Scientist: The target is a CoA-binding domain-containing protein: MSEAPRINATDEEIERLLKEAKVVAVVGVSRDPTKASHIVAQYLRQHYRTYFVNPNADEIMGEKCYPSLKALPEVPDIVDVFRPPNAVPPVVDDAIEVGAKAVWLQLGIVNDAAAQKARDAGLTVVQDRCLMVEHQRLRSAGKL

The starting nanobody is: EVQLVESGGGLVQAGGSLRLSCVASGIILYDHVLAWYRQPPGNERDWVATIYFGSTLYADSVKGRFTVSRDNAKNTLYLQMNSLEPEDTATYYCWDNDKKIWGQGTLVTVSS

Co-folded model of the target and the binder:
Amino acid sequence: MSEAPRINATDEEIERLLKEAKVVAVVGVSRDPTKASHIVAQYLRQHYRTYFVNPNADEIMGEKCYPSLKALPEVPDIVDVFRPPNAVPPVVDDAIEVGAKAVWLQLGIVNDAAAQKARDAGLTVVQDRCLMVEHQRLRSAGKL
Amino acid sequence: EVQLVESGGGLVQAGGSLRLSCVASGIILYDHVLAWYRQPPGNERDWVATIYFGSTLYADSVKGRFTVSRDNAKNTLYLQMNSLEPEDTATYYCWDNDKKIWGQGTLVTVSS
Repeated sequence: MSEAPRINATDEEIERLLKEAKVVAVVGVSRDPTKASHIVAQYLRQHYRTYFVNPNADEIMGEKCYPSLKALPEVPDIVDVFRPPNAVPPVVDDAIEVGAKAVWLQLGIVNDAAAQKARDAGLTVVQDRCLMVEHQRLRSAGKL
Repeated sequence: EVQLVESGGGLVQAGGSLRLSCVASGIILYDHVLAWYRQPPGNERDWVATIYFGSTLYADSVKGRFTVSRDNAKNTLYLQMNSLEPEDTATYYCWDNDKKIWGQGTLVTVSS
């Protein structure tokens, strides 16, 4: 048995994830163009087939909002989470249930218990990092 | 002691250019969502542009004419305004979304 598994993905695992992913769901997307969730969602739409999950909106940026991950028309590869830490657990439960490959908690969002649950279920987990920034870095390096 | 201070406003003829600056003190802007807003006379404050790390967004009315940028070493947010129109006349404010603070504003007047 190796040392206890790390919760968060390595840089190599992140690179592989971003190269292989095709579908991203953004949970907690905002219509406010000064929120990180709006800016990151706009960026991701340019690079992945992107779904928006927000039960409090019908449409953002001209795209349909879905009330939950379970309502999506296909299984996302990455569930990109913009929710406060105490609201992360049900999103992780849904991500596991629908069969997502990864859960990504955006910059400033950490919930080690929920993250561990996702990791134990076989998902790749990232916490406290911005998916957009990692994607931009890899593109600049010619790796995407 | 945390504040944002805008400068660079003034009177300009239609078709002209101005560059606005917003200098922050008491905070570090590096990983914040930063925005420019403007308030035309007698109207509400309207969003103009946002910058977050390497990504920018613009209101449709300014797209292609305005460019938001920042200099992390100088802790300063910029708005380059080209091809100015009389409808761009407003007090321009910078906004730090992470700290929920506004600058005091700088007036831009575009004459025809």

Colleague: All structures and outcomes here are computed, with the effects judged from interface scores and not measured in experiments.

Scientist: Numbering sequentially along each chain, the first step is G54→S in the binder's CDR2. The glycine only grazes target Q136. What happens?

Colleague: Computed binding goes up, so this becomes the incumbent, the design to beat. S54 hydrogen-bonds to Q136, and that added polar contact probably explains the gain.

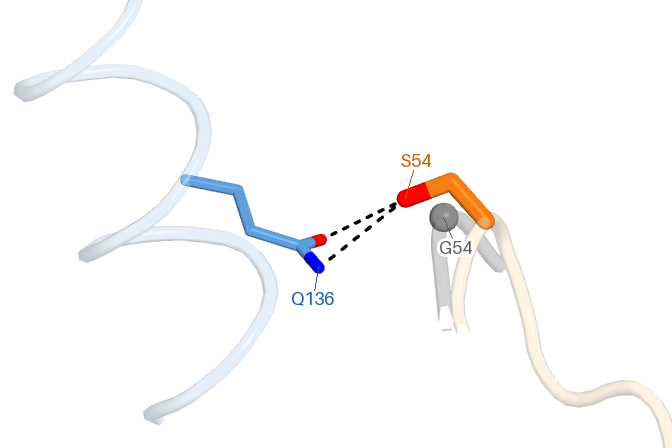
G54→S beside target Q136, with the old residue in gray, the new one in orange and the target in blue. Throughout, dashed lines are the polar contacts of just the one model drawn; a bond that most other predictions lack is treated as absent in the text.

Scientist: What about N97→E in CDR3? The asparagine rests against target T34 and hydrogen-bonds to its backbone.

Colleague: Computed binding drops sharply, and N97 stays. The glutamate forms a salt bridge with target K35 but loses hold of T34. In this setting, the charge pair apparently cannot cover that loss.

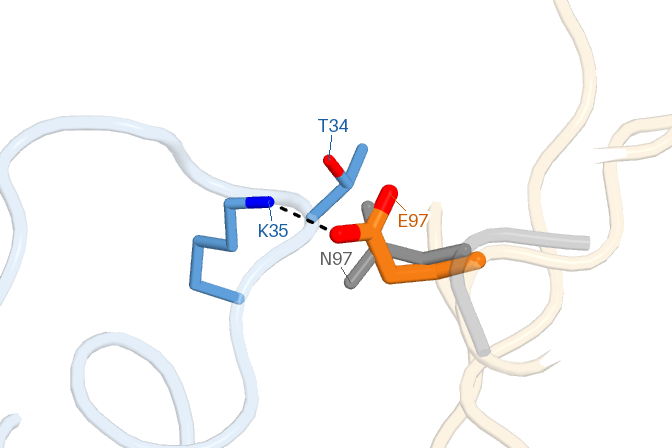
N97→E with target T34 and K35.

Scientist: Next come T50→W and K100→Y together. T50, in CDR2, hydrogen-bonds to the backbone of target P33 and touches I39. K100, in CDR3, sits near the like charge of target K35.

Colleague: The pair is far inferior by the score, and no reliable binding pose emerges. Tryptophan may be too bulky beside P33, but the two effects cannot be separated.

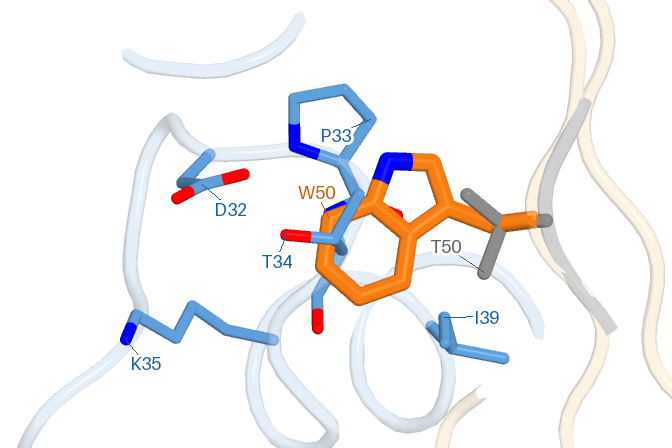
T50→W laid onto the earlier pose, with target P33, T34, K35 and I39.

Scientist: And Y52→E? This CDR2 tyrosine nestles among target A36, I39, V40 and M132.

Colleague: That is expected to be a much weaker binder, with no dependable placement on the target. It likely trades a well-fitted ring for a charge in nonpolar surroundings.

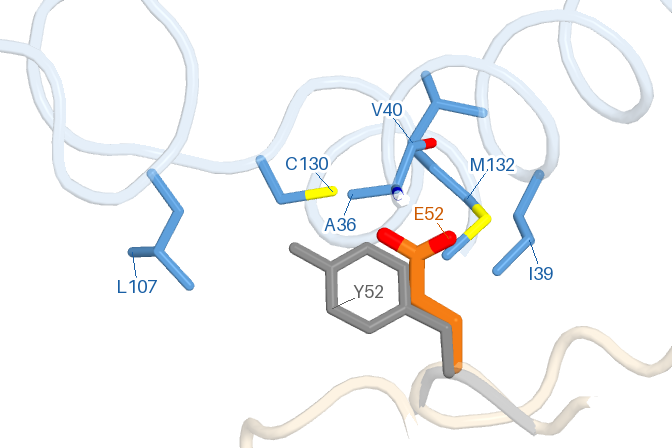
Y52→E overlaid on the earlier pose, near target A36, I39, V40 and M132.

Scientist: Does Y52→Q, a neutral replacement in the same patch, behave differently?

Colleague: No, computed binding again falls steeply and the pose is uncertain. Charge alone therefore seems not to be the trouble. The patch probably needs a broad hydrophobic surface, so Y52 stays.

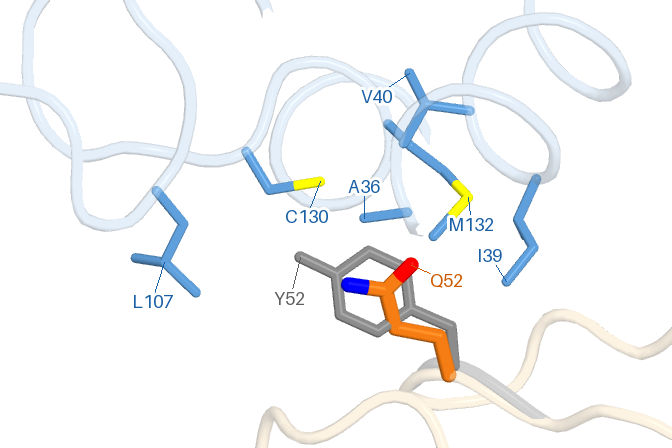
Y52→Q overlaid on the earlier pose, near target A36, I39, V40 and M132.

Scientist: Now T50→W comes with L57→I. Besides T50's contacts with P33 and I39, this involves a CDR2 leucine lying against target I39 and Q42.

Colleague: By the score it is far inferior, again without a trustworthy pose. Tryptophan is common to both paired steps, which makes it the suspect, though neither isolates it.

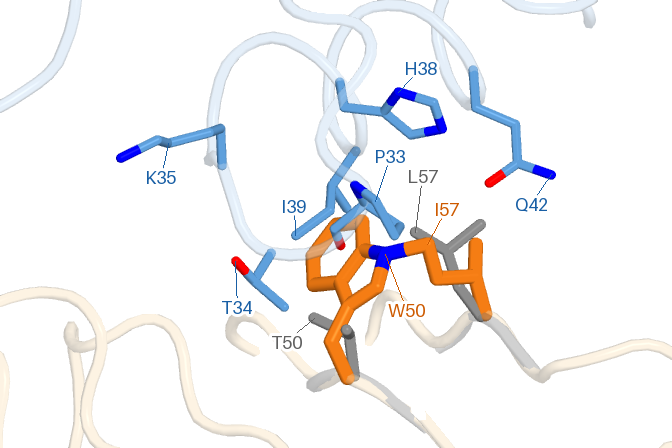
T50→W and L57→I laid onto the earlier pose, with target P33, H38, I39 and Q42.

Scientist: What does T50→S do, taking a methyl group away next to P33 and I39?

Colleague: It is expected to be a stronger binder and becomes the incumbent. S50 keeps the hydrogen bond to the P33 backbone but leaves I39. Elsewhere, binder N97 gains a hydrogen bond to T34, while L57 eases off Q42. The smaller side chain may let the target's loop settle in better.

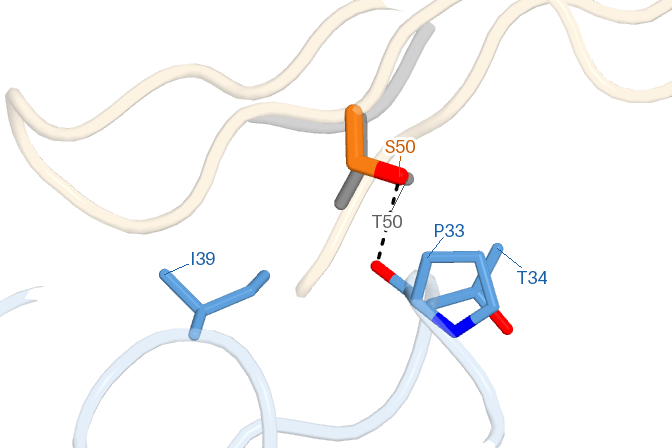
T50→S with target P33, T34 and I39.

Scientist: Then there is A35→S in the binder's CDR1, where alanine just brushes target T34.

Colleague: Computed binding goes down, so A35 remains. Serine also just brushes T34, and binder L57 regains Q42. The contacts do not explain the decline, though a hydroxyl without a partner could be a cost.

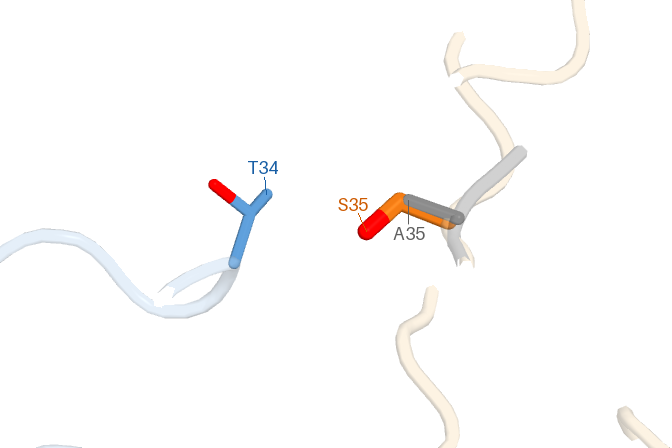
A35→S beside target T34.

Scientist: How does S50→Q fare, replacing the serine that bonds to the P33 backbone?

Colleague: It is far inferior by the score, and its pose cannot be trusted. Glutamine can donate hydrogen bonds too, but is probably too long here. That fits the tryptophan results and suggests space is tight.

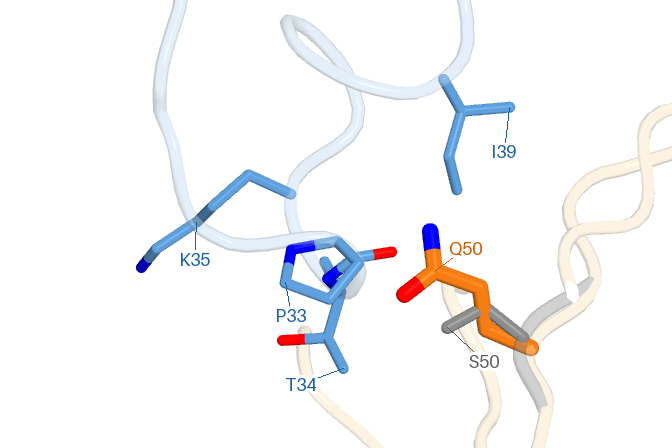
S50→Q overlaid on the earlier pose, with target P33, T34, K35 and I39.

Scientist: What of F53→I in CDR2? The ring contacts target L107, M132 and V133.

Colleague: Computed binding goes down a long way, and F53 is retained. Isoleucine keeps V133 and reaches C130, and binder L57 returns to Q42, but L107 and M132 are lost. A shorter, branched side chain apparently cannot span what the ring covers.

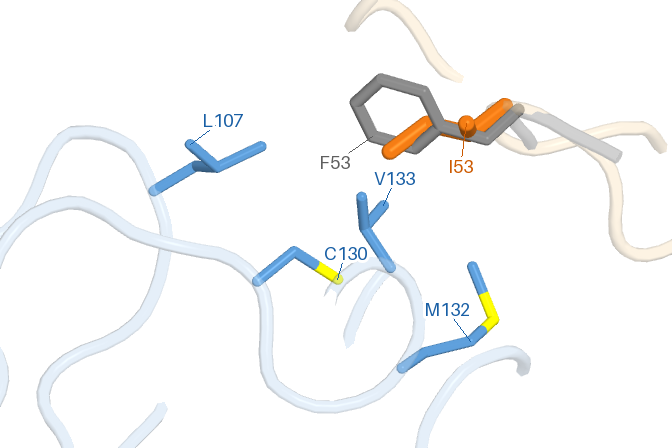
F53→I among target L107, C130, M132 and V133.

Scientist: Y52→F removes only the hydroxyl from the ring against A36, I39, V40 and M132. Does that matter?

Colleague: It is expected to be a weaker binder, so tyrosine stays. Phenylalanine touches the same residues, and the loss is milder than with glutamate or glutamine. The ring seems to do most of the work, while the contacts leave the hydroxyl's benefit unexplained.

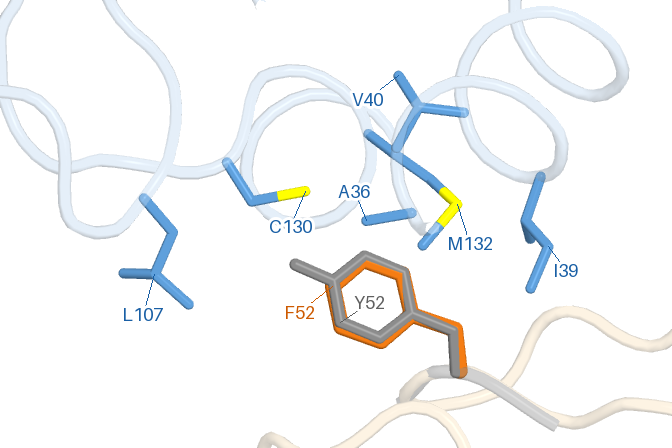
Y52→F near target A36, I39, V40 and M132.

Scientist: And L57→F? In the incumbent, this leucine only skims target H38 and Q42.

Colleague: The variant is far inferior by the score, with no convincing pose. Light contact need not mean spare room, and a rigid ring may fit poorly against this helix.

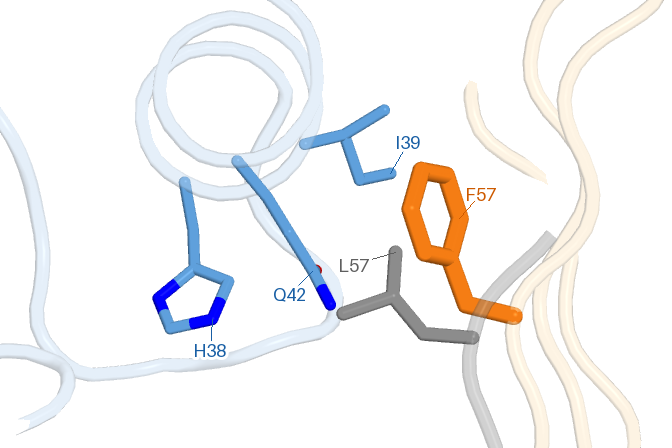
L57→F beside target H38, I39 and Q42.

Scientist: Next, N97→E comes with D98→R in CDR3. N97 now rests on target T34 and hydrogen-bonds to it, backbone included. D98 has no lasting target contact.

Colleague: Computed binding goes up, and both edits enter the incumbent. E97 gives up the hydrogen bonds but stays against T34, while touching K35 and forming a salt bridge with it. R98 makes no lasting contact, though it might influence the loop's shape or charge balance. Since N97→E alone did badly before S50 was present, either R98 or S50 could account for the reversal.

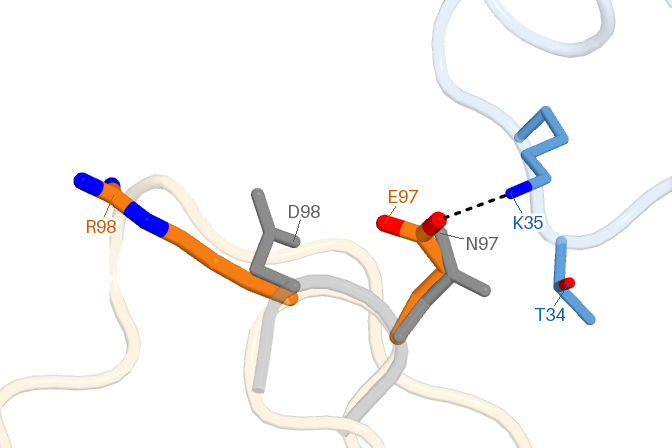
N97→E and D98→R with target T34 and K35.

Scientist: What about S55→L in CDR2? The serine touches target M132 and hydrogen-bonds to Q136.

Colleague: This is expected to be a weaker binder, so S55 stays. Leucine contacts I39, Y43 and M132, and binder F53 picks up C130, but this position's bond to Q136 disappears. The extra nonpolar contact seems worth less than that bond.

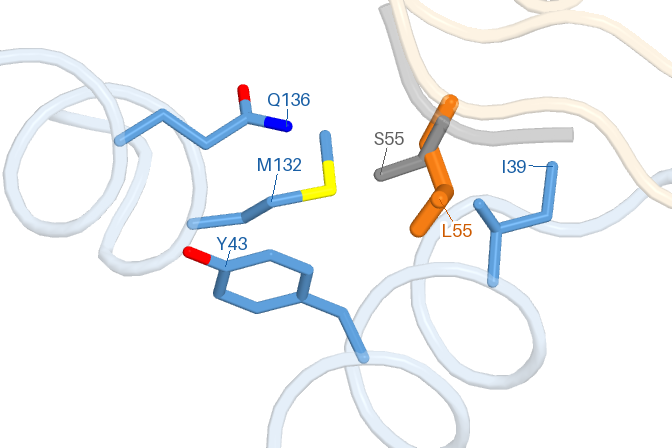
S55→L with target I39, Y43, M132 and Q136.

Scientist: And E97→K, reversing the charge that touches T34 and pairs with K35?

Colleague: Computed binding falls heavily, and E97 is kept. Lysine still touches T34 and K35 and finds a salt bridge with target D32. However, binder W95 loses T34, and K100 is no longer close to K35. A positive charge against K35 may unsettle CDR3 more than the new pairing helps.

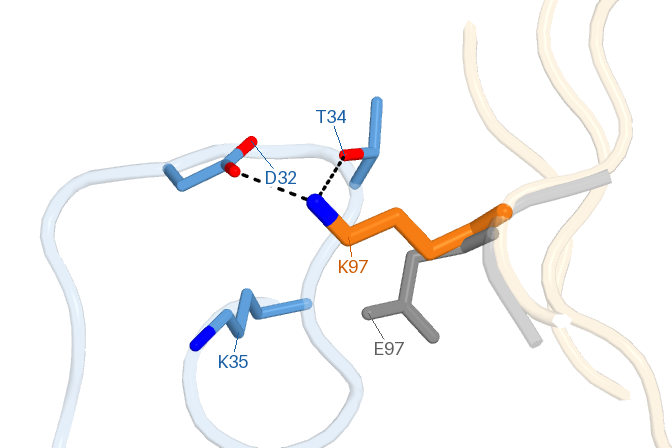
E97→K with target D32, T34 and K35.

Scientist: Which design is best overall?

Colleague: The one carrying T50→S, G54→S, N97→E and D98→R. It has a confidently modelled interface and is expected to be a much stronger binder than the start. Its sequence is: EVQLVESGGGLVQAGGSLRLSCVASGIILYDHVLAWYRQPPGNERDWVASIYFSSTLYADSVKGRFTVSRDNAKNTLYLQMNSLEPEDTATYYCWDERKKIWGQGTLVTVSS

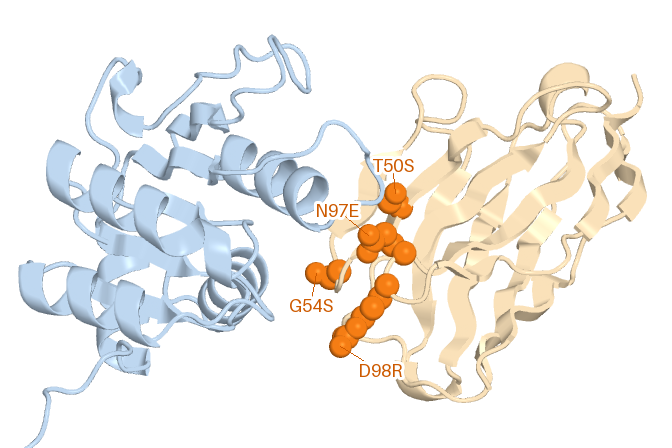
The final complex, with the target in pale blue, the binder in pale orange and the changed side chains as orange spheres.

Scientist: So what does this target want from a binder?

Colleague: The predictions favor aromatic rings on its hydrophobic surface: binder Y52 against target A36, I39, V40 and M132, and F53 against L107, M132 and V133. Beside them, serines at 54 and 55 hydrogen-bond to target Q136, and L57 lies along I39 and Q42.

The target's P33 to K35 loop is the other anchor. Binder V33, Y37, W47 and W95 surround it in the models, though none is varied here. Position 50 favors a small hydrogen-bond donor for the P33 backbone. Glutamate at 97 pairs with K35, but is favored only in the design that also has S50 and R98.

The predictions argue against bulk at binder positions 50 and 57, losing the ring at 52 or 53, removing Y52's hydroxyl, serine at 35, leucine at 55, and a positive charge at 97.